# Side-chain chemistry of a minibinder against ribosome-binding factor A

The site on ribosome-binding factor A from an Elusimicrobiota bacterium poses a problem of mixed chemistry. Its strands interleave leucines with hydroxyl-bearing residues, while the neighbouring helices and loops carry both hydrocarbon and charge. A binder must cover the nonpolar surface without leaving polar groups buried and unpaired.

Every statement about binding here derives from a prediction of the interface, with structures and outcomes alike computed rather than measured.

Target sequence: MISRRLERVNELLLREIANFVLENQPPDTGLLTFTSVKTTDDLMSARVFYSVLGSDAEKTRAAEALNGMKYDLTRSMRRLESLRRIPVLEFVWDETPERAARINELIQRIHTEEPPPPAPRRRKRPEGQ

Starting binder, a two-helix design of 76 residues: DDDEEKAFRALLKILNELRLALISLAKKIEEAAERGDEEEAYRYARMLAKVLRRFEVLYRRYERWRRRRRRRRRRQ

The two are predicted to dock like this:
């Protein structure tokens, strides 16, 4: 449902934001990864989704660091000839807790070399069975 | 050292790429499992295992570098 122009804008923003943060790494944020960008149709604002592999303290520091970088990041991106204006950025925690939990769970199962679990979410497991 | 910083940025870039691959593979496993396609889910799980092993090796290196950089900052 997203237009090709909007897809290209999202891809450009994701790349430029990731590169800027890589070049200007904030301290003690854990492993900070940008997962997607969703820009509004009018190009006025963009949600920038990110994830952190780290402690809760590192997650908090990452959110603070990203918000503190908004001015410099926006200023850096104004030099892009492909965008007449830069959308207002909002950094949003990637709301995929199932994916985060499943990645850890799958890692544990793969290390034991067992096949993936057969079916998710069956509530028929009483204690002691 | 300029060479050291360049190496750290390259490591971090690779780690980010591997993490995105892990997230993508986990989603594909989930989708295959929802379809009941156990063979496809297993194939993606094997790919995920390979990516994860590389991620773990590089993540340990990243942790060593991060500790070194923190120690240097405190000595100032």
């Amino acid at each position: 449902m997203i237009s090709r122009r909007l897809e290209r804008v999202n891809e450009l923003l994701l790349r430029e934001i990731a590169n800027f943060v890589l070049e200007n790494q904030p301290p003690d944020t854990g492993l900070l990864t940008f997962t997607s960008v969703k820009t509004t149709d009018d190009l006025m604002s963009a949600r920038v989704f990110y994830s952190v592999l780290g402690s809760d303290a590192e997650k908090t520091r990452a959110a603070e660091a990203l918000n503190g970088m908004k001015y410099d990041l926006t200023r850096s991106m104004r030099r892009l000839e492909s965008l007449r204006r830069i959308p207002v950025l909002e950094f949003v925690w990637d709301e995929t807790p199932e994916r985060a939990a499943r990645i850890n769970e799958l890692i544990q199962r793969i290390h034991t070399e067992e096949p993936p679990p057969p079916a998710p979410r069956r509530r028929k497991r009483p204690e002691g069975q | 050292d300029d060479d050291e910083e360049k190496a750290f940025r390259a490591l971090l870039k690779i780690l980010n790429e591997l993490r995105l691959a892990l997230i993508s593979l986990a989603k594909k496993i989930e989708e295959a499992a929802e379809r009941g396609d156990e063979e496809e889910a297993y194939r993606y799980a094997r790919m995920l295992a390979k990516v994860l092993r590389r991620f773990e090796v590089l993540y340990r290196r990243y942790e060593r570098w991060r500790r070194r950089r923190r120690r240097r900052r405190r000595r100032q």

Each step mutates the current lead, initially the starting binder, and only a predicted improvement is carried forward. Target residues are marked as such, and all others belong to the binder.

## 1. K13R+K27F+Y62K

The K13R+K27F+Y62K variant is predicted to bind more strongly and becomes the current lead. R13 keeps the lysine's contact with target L22, adding a hydrogen bond to target N19 and a salt bridge to target E23. Whereas K27 has no steady partner, F27 lies against target T96, R99 and A100, plausibly burying its ring on that helix. K62 gives up the tyrosine's hydrogen bond to the backbone of target G30. The pose also shifts, and no single mutation can be credited.

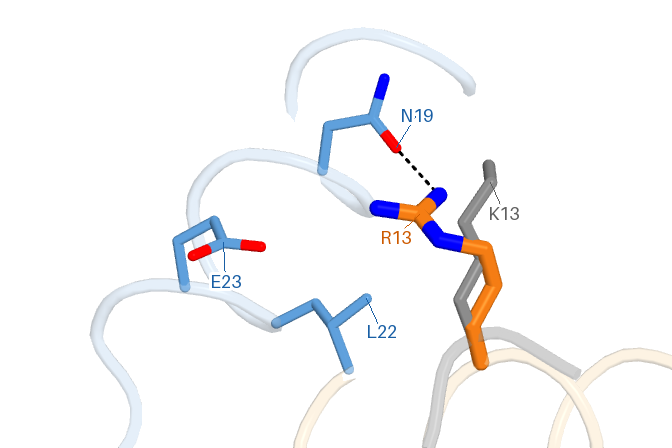
K13R beside target N19, L22 and E23, with the old side chain gray, the new one orange and target residues blue. These views use one predicted model apiece and draw its polar contacts as dashes; the description keeps to bonds found in a majority of the models.

## 2. L15S+E38D

Consider L15S+E38D, which greatly worsens predicted binding and leaves no reliable pose. In the current lead, L15 rests on target L31, while E38 has no steady contact. The likelier cause is serine, which is too small and polar to reproduce the packing between two leucines.

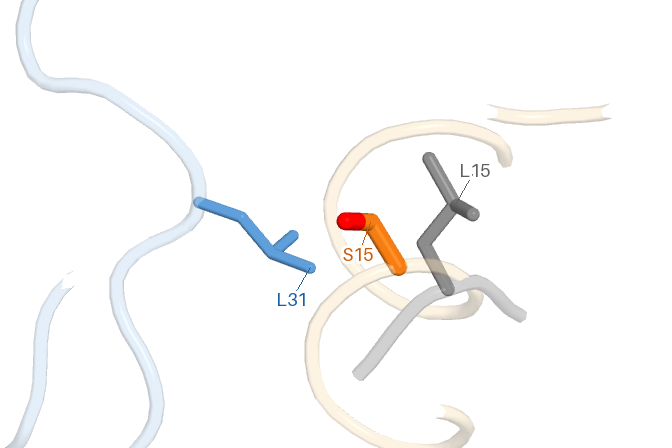
L15S laid onto the earlier pose, beside target L31.

## 3. R19L+F27L+F55L

If the binder is given R19L+F27L+F55L, it is expected to bind far worse. The current lead uses R19 to hydrogen-bond to target T33 and S51, F55 to cover target L31 and L53, and F27 to meet the helix around target A100. Leucine supplies neither polar groups nor a broad ring, so several contacts may weaken together, although the variant cannot be placed with confidence.

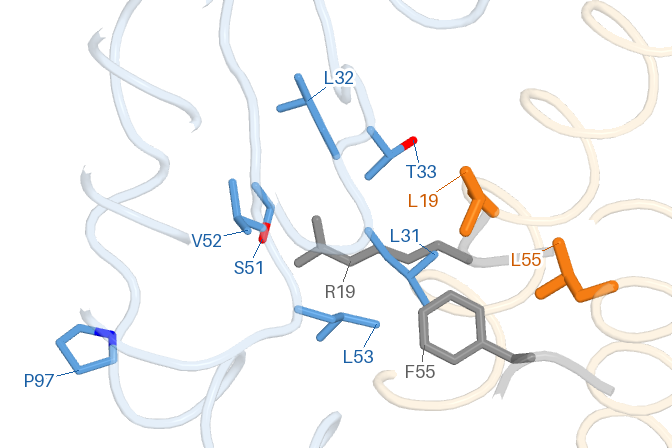
R19L and F55L near target L31, T33, S51 and L53.

## 4. L12E+R19W

With L12E+R19W in place, modelled binding falls sharply, and no dependable complex emerges. Glutamate brings charge to where L12 meets the hydrophobic target L22. Tryptophan may be too bulky for the space R19 occupies beside target T33, S51 and L53. Either could account for the loss.

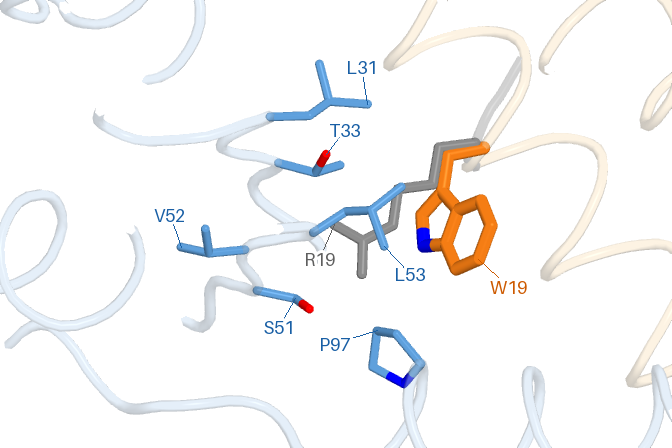
R19W superimposed on the earlier pose, near target T33, S51 and L53.

## 5. I23E+A26V+E30D

The I23E+A26V+E30D variant is computed to bind much less strongly, with its position unresolved. Beforehand, I23 touches target P97, A26 sits against target A100 and I103, and E30 grazes target R99 and I103. Burying a carboxylate at position 23 is probably costly, and valine may crowd a space that fits alanine.

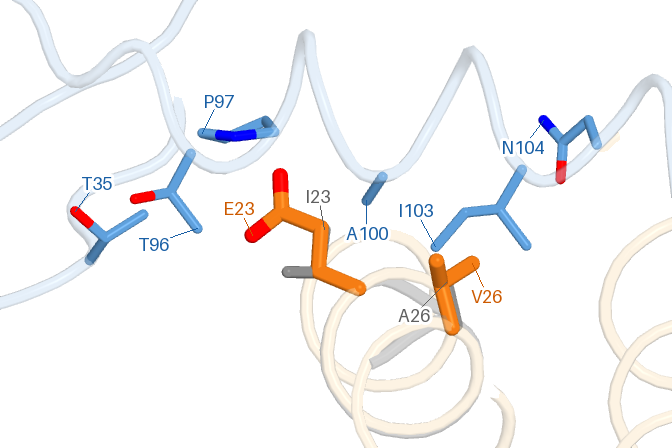
I23E and A26V overlaid on the earlier pose, with target P97, A100 and I103.

## 6. I29V+L52Q

Consider I29V+L52Q, which improves predicted binding and becomes the current lead. The smaller V29 still reaches target I107. On the second helix, Q52 forms a hydrogen bond to target N104, where leucine has no steady contact, so the amide is a plausible source of the gain. Other contacts change too: R73 acquires a salt bridge to target D28, while R13 loses its bridge to target E23.

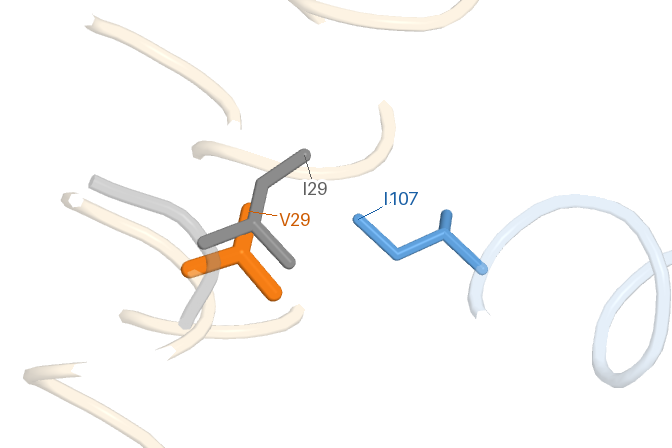
I29V beside target I107.

## 7. N16S+F27M+R73K

Given N16S+F27M+R73K, the binder is expected to bind worse. S16 preserves a hydrogen bond to target T33 but lacks the asparagine's bond to the backbone of target L32. M27 stays on target T96 and A100, exchanging target I103 for R99, and K73 loses the salt bridge to target D28. These modest losses may add up.

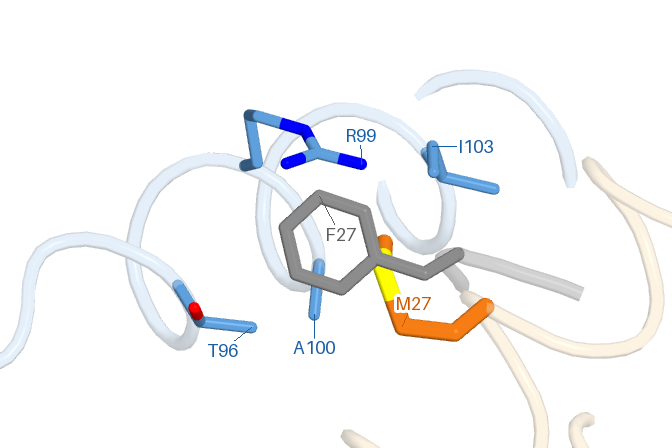
F27M against target T96, R99, A100 and I103.

## 8. F27N+Q52H

With F27N+Q52H in place, computed binding drops steeply. The short, polar N27 retains none of the ring's contacts with target T96, A100 and I103. H52 trades the hydrogen bond to target N104 for contact with target I107. I23 also parts from target A100, and V29 from target I107, suggesting a wider loosening along this helix.

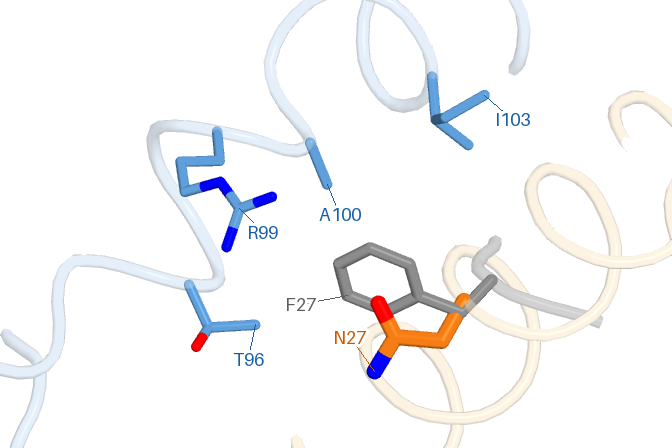
F27N with target T96, R99, A100 and I103.

## 9. E30K+R69S

The E30K+R69S variant is predicted to bind far less strongly and has no trustworthy pose. In the current lead, E30 lies against target I103, and R69 only brushes target P27. Charge reversal near target R99 could be unfavourable, but the contacts alone do not explain so large a loss.

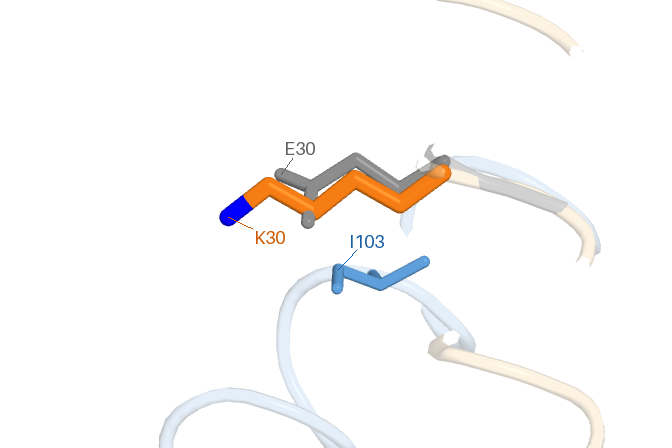
E30K placed on the earlier pose, beside target I103.

## 10. R9L+L20I+L48V

Consider R9L+L20I+L48V, which severely weakens modelled binding and leaves the arrangement uncertain. Leucine cannot reproduce the hydrogen bond from R9 to the backbone of target L22. L20 normally covers target T33 and T35, and L48 meets target N104 and I107. Their replacements branch closer to the backbone, which may spoil the fit or destabilise the helices.

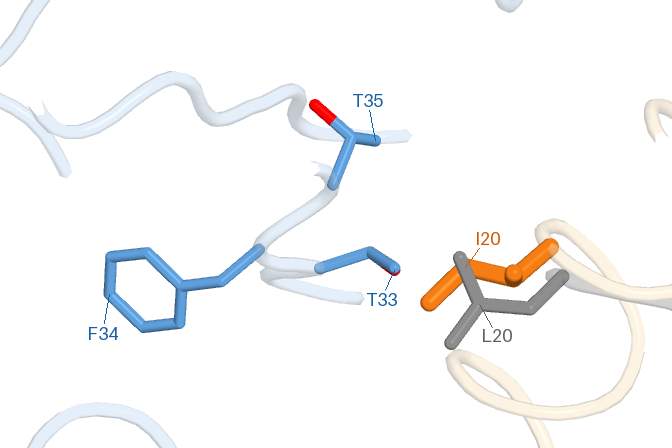
L20I laid onto the earlier pose, near target T33, F34 and T35.

## 11. R9K+R19Y+A21R

If the binder receives R9K+R19Y+A21R, it is expected to bind about as well, so the current lead stands. K9 forms a salt bridge to target E23, while position 21 remains without a steady partner. Y19 exchanges hydrogen bonds to target T33 and S51 for packing against target T33 and I103. The pose shifts, bringing Q52 and F55 onto target L106 but drawing I23 and A26 off target A100. Gains and losses appear to cancel.

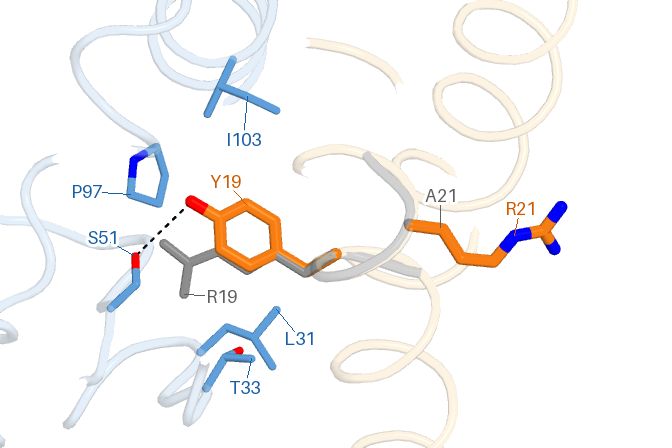
R19Y and A21R near target T33, S51 and I103, with the old binder laid onto the new pose.

## 12. V29K+R70Y

With V29K+R70Y in place, predicted binding falls heavily, and no convincing pose remains. V29 contacts target I107 in the current lead, whereas R70 scarcely reaches target D28. Placing a charged lysine against isoleucine is therefore the more plausible problem.

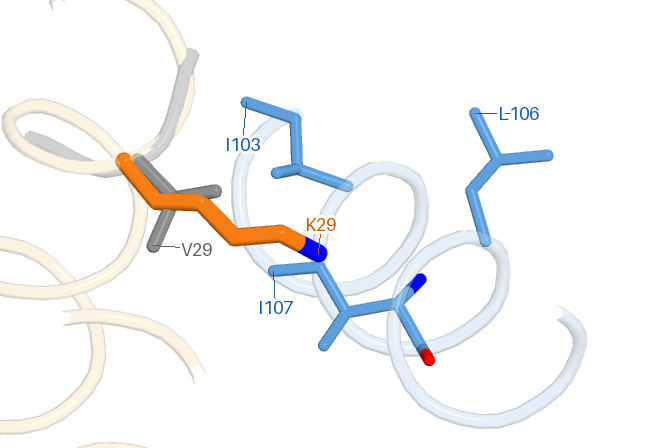
V29K overlaid on the earlier pose, with target I103, L106 and I107.

## 13. L12G+N16L+R70T

The L12G+N16L+R70T variant is computed to bind much more weakly and cannot be positioned reliably. Glycine removes the side chain resting on target L22 and tends to loosen helices. Leucine cannot replace the hydrogen bonds from N16 to target T33 and the backbone of target L32. Both changes probably outweigh the loss of the marginal R70 contact.

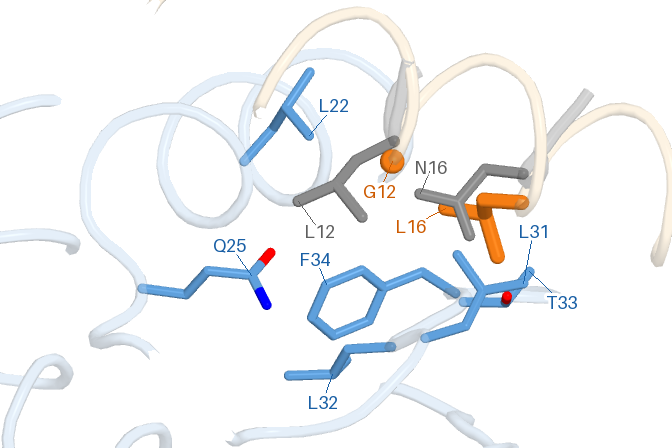
N16L and L12G superimposed on the earlier pose, near target L22, L32 and T33.

## 14. A49I+W65I

Consider A49I+W65I, which improves modelled binding and becomes the current lead. Alanine at position 49 makes no steady contact, but isoleucine reaches target I107 and H111. Neither residue at position 65 engages the target. Added nonpolar burial at position 49 is the natural explanation, although the mutations are not tested separately.

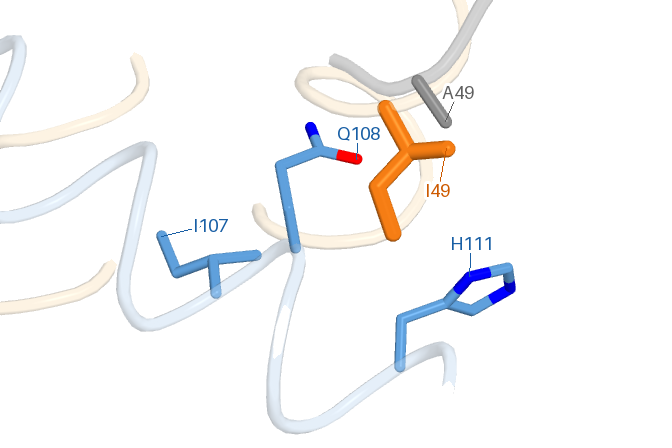
A49I beside target I107, Q108 and H111.

## 15. L22G+I23T

Given L22G+I23T, the binder is expected to bind far worse, with no settled pose. Threonine brings a hydroxyl to where I23 covers the nonpolar target P97 and A100, echoing the polar substitution in step 5. The binder's L22 only skims target N104, so any harm from glycine may come through a less stable helix.

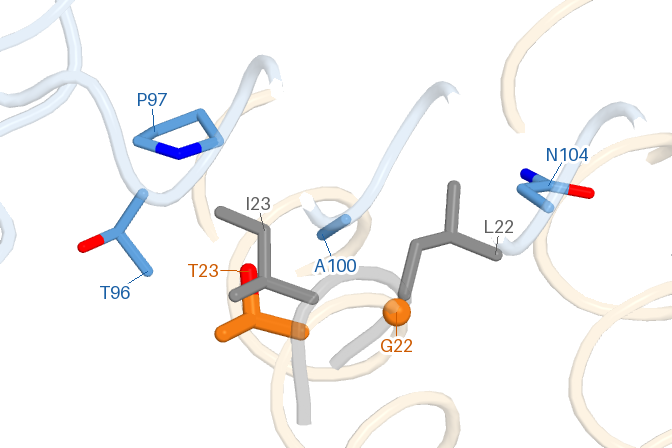
I23T and L22G placed on the earlier pose, near target P97, A100 and N104.

## 16. R19Y+Y42R

With R19Y+Y42R in place, predicted binding stays roughly level, and the current lead is kept. Y19 again forgoes the arginine's hydrogen bonds, this time lying against target L31, T33 and P97. R42 loses the tyrosine's contact with target P117. As in step 11, ring packing at position 19 seems able to compensate for lost polar contacts.

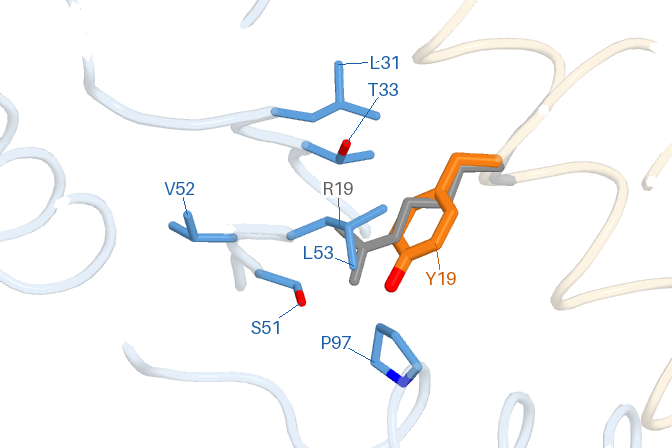
R19Y among target L31, T33, S51, L53 and P97.

## 17. R13L+R73K

The R13L+R73K variant is predicted to bind far less strongly, and its placement is unresolved. Leucine cannot make the hydrogen bond from R13 to target N19, and lysine may not sustain the contacts of R73 with target P27 and D28. R73K still allows a pose in step 7, which casts suspicion on R13L, though the backgrounds differ.

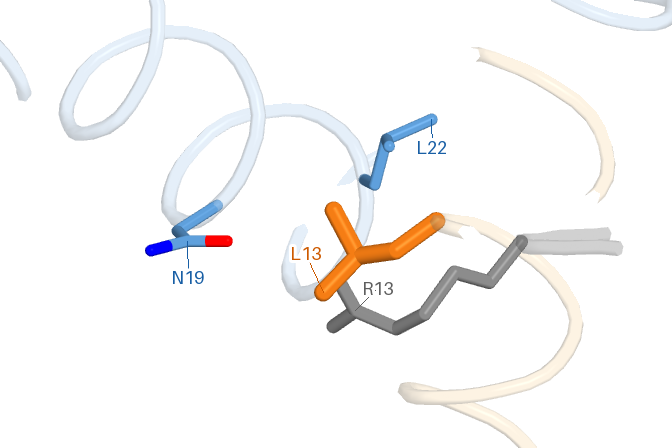
R13L laid onto the earlier pose, beside target N19 and L22.

## The resulting design and what the target favours

The best design comes from step 14 and carries K13R+K27F+I29V+A49I+L52Q+Y62K+W65I. It is predicted to bind far better than the start, through a confidently modelled interface.

Final sequence: DDDEEKAFRALLRILNELRLALISLAFKVEEAAERGDEEEAYRYARMLIKVQRRFEVLYRRKERIRRRRRRRRRRQ

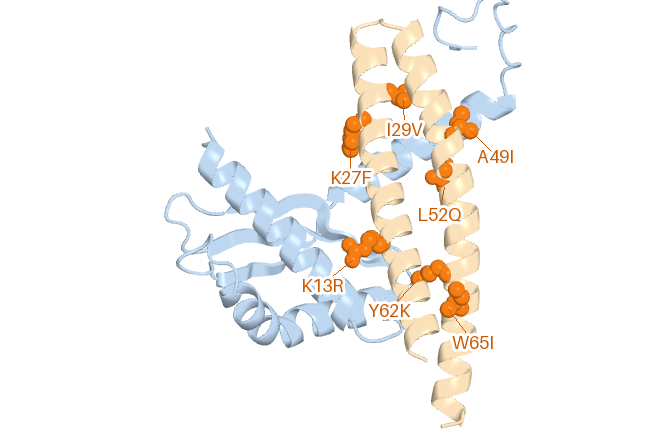
The final complex, with the target pale blue, the binder pale orange and side chains that differ from the start as orange spheres.

Along the target helix from T96 to H111, the predictions favour closely fitted nonpolar side chains: I23, a small A26, an aromatic F27, V29, L48 and I49, with the Q52 amide pairing with target N104. On the strands, they favour L15, F55 and Y59 over target L31 and L53, L20 against target T33 and T35, and N16 as a hydrogen-bonding partner. Position 19 appears to accept either arginine's polar contacts or tyrosine's packing. At the edges, L12 covers target L22 and R13 bonds to target N19, while R9, R66 and R73 meet the acidic target residues E23, D28 and E58.

The predictions disfavour variants that put charged or polar residues at positions 12, 15, 23, 27 or 29, introduce glycine into the first helix, or remove hydrogen-bonding groups from positions 9, 13 or 16. Because every step combines mutations, these preferences for individual positions remain inferences.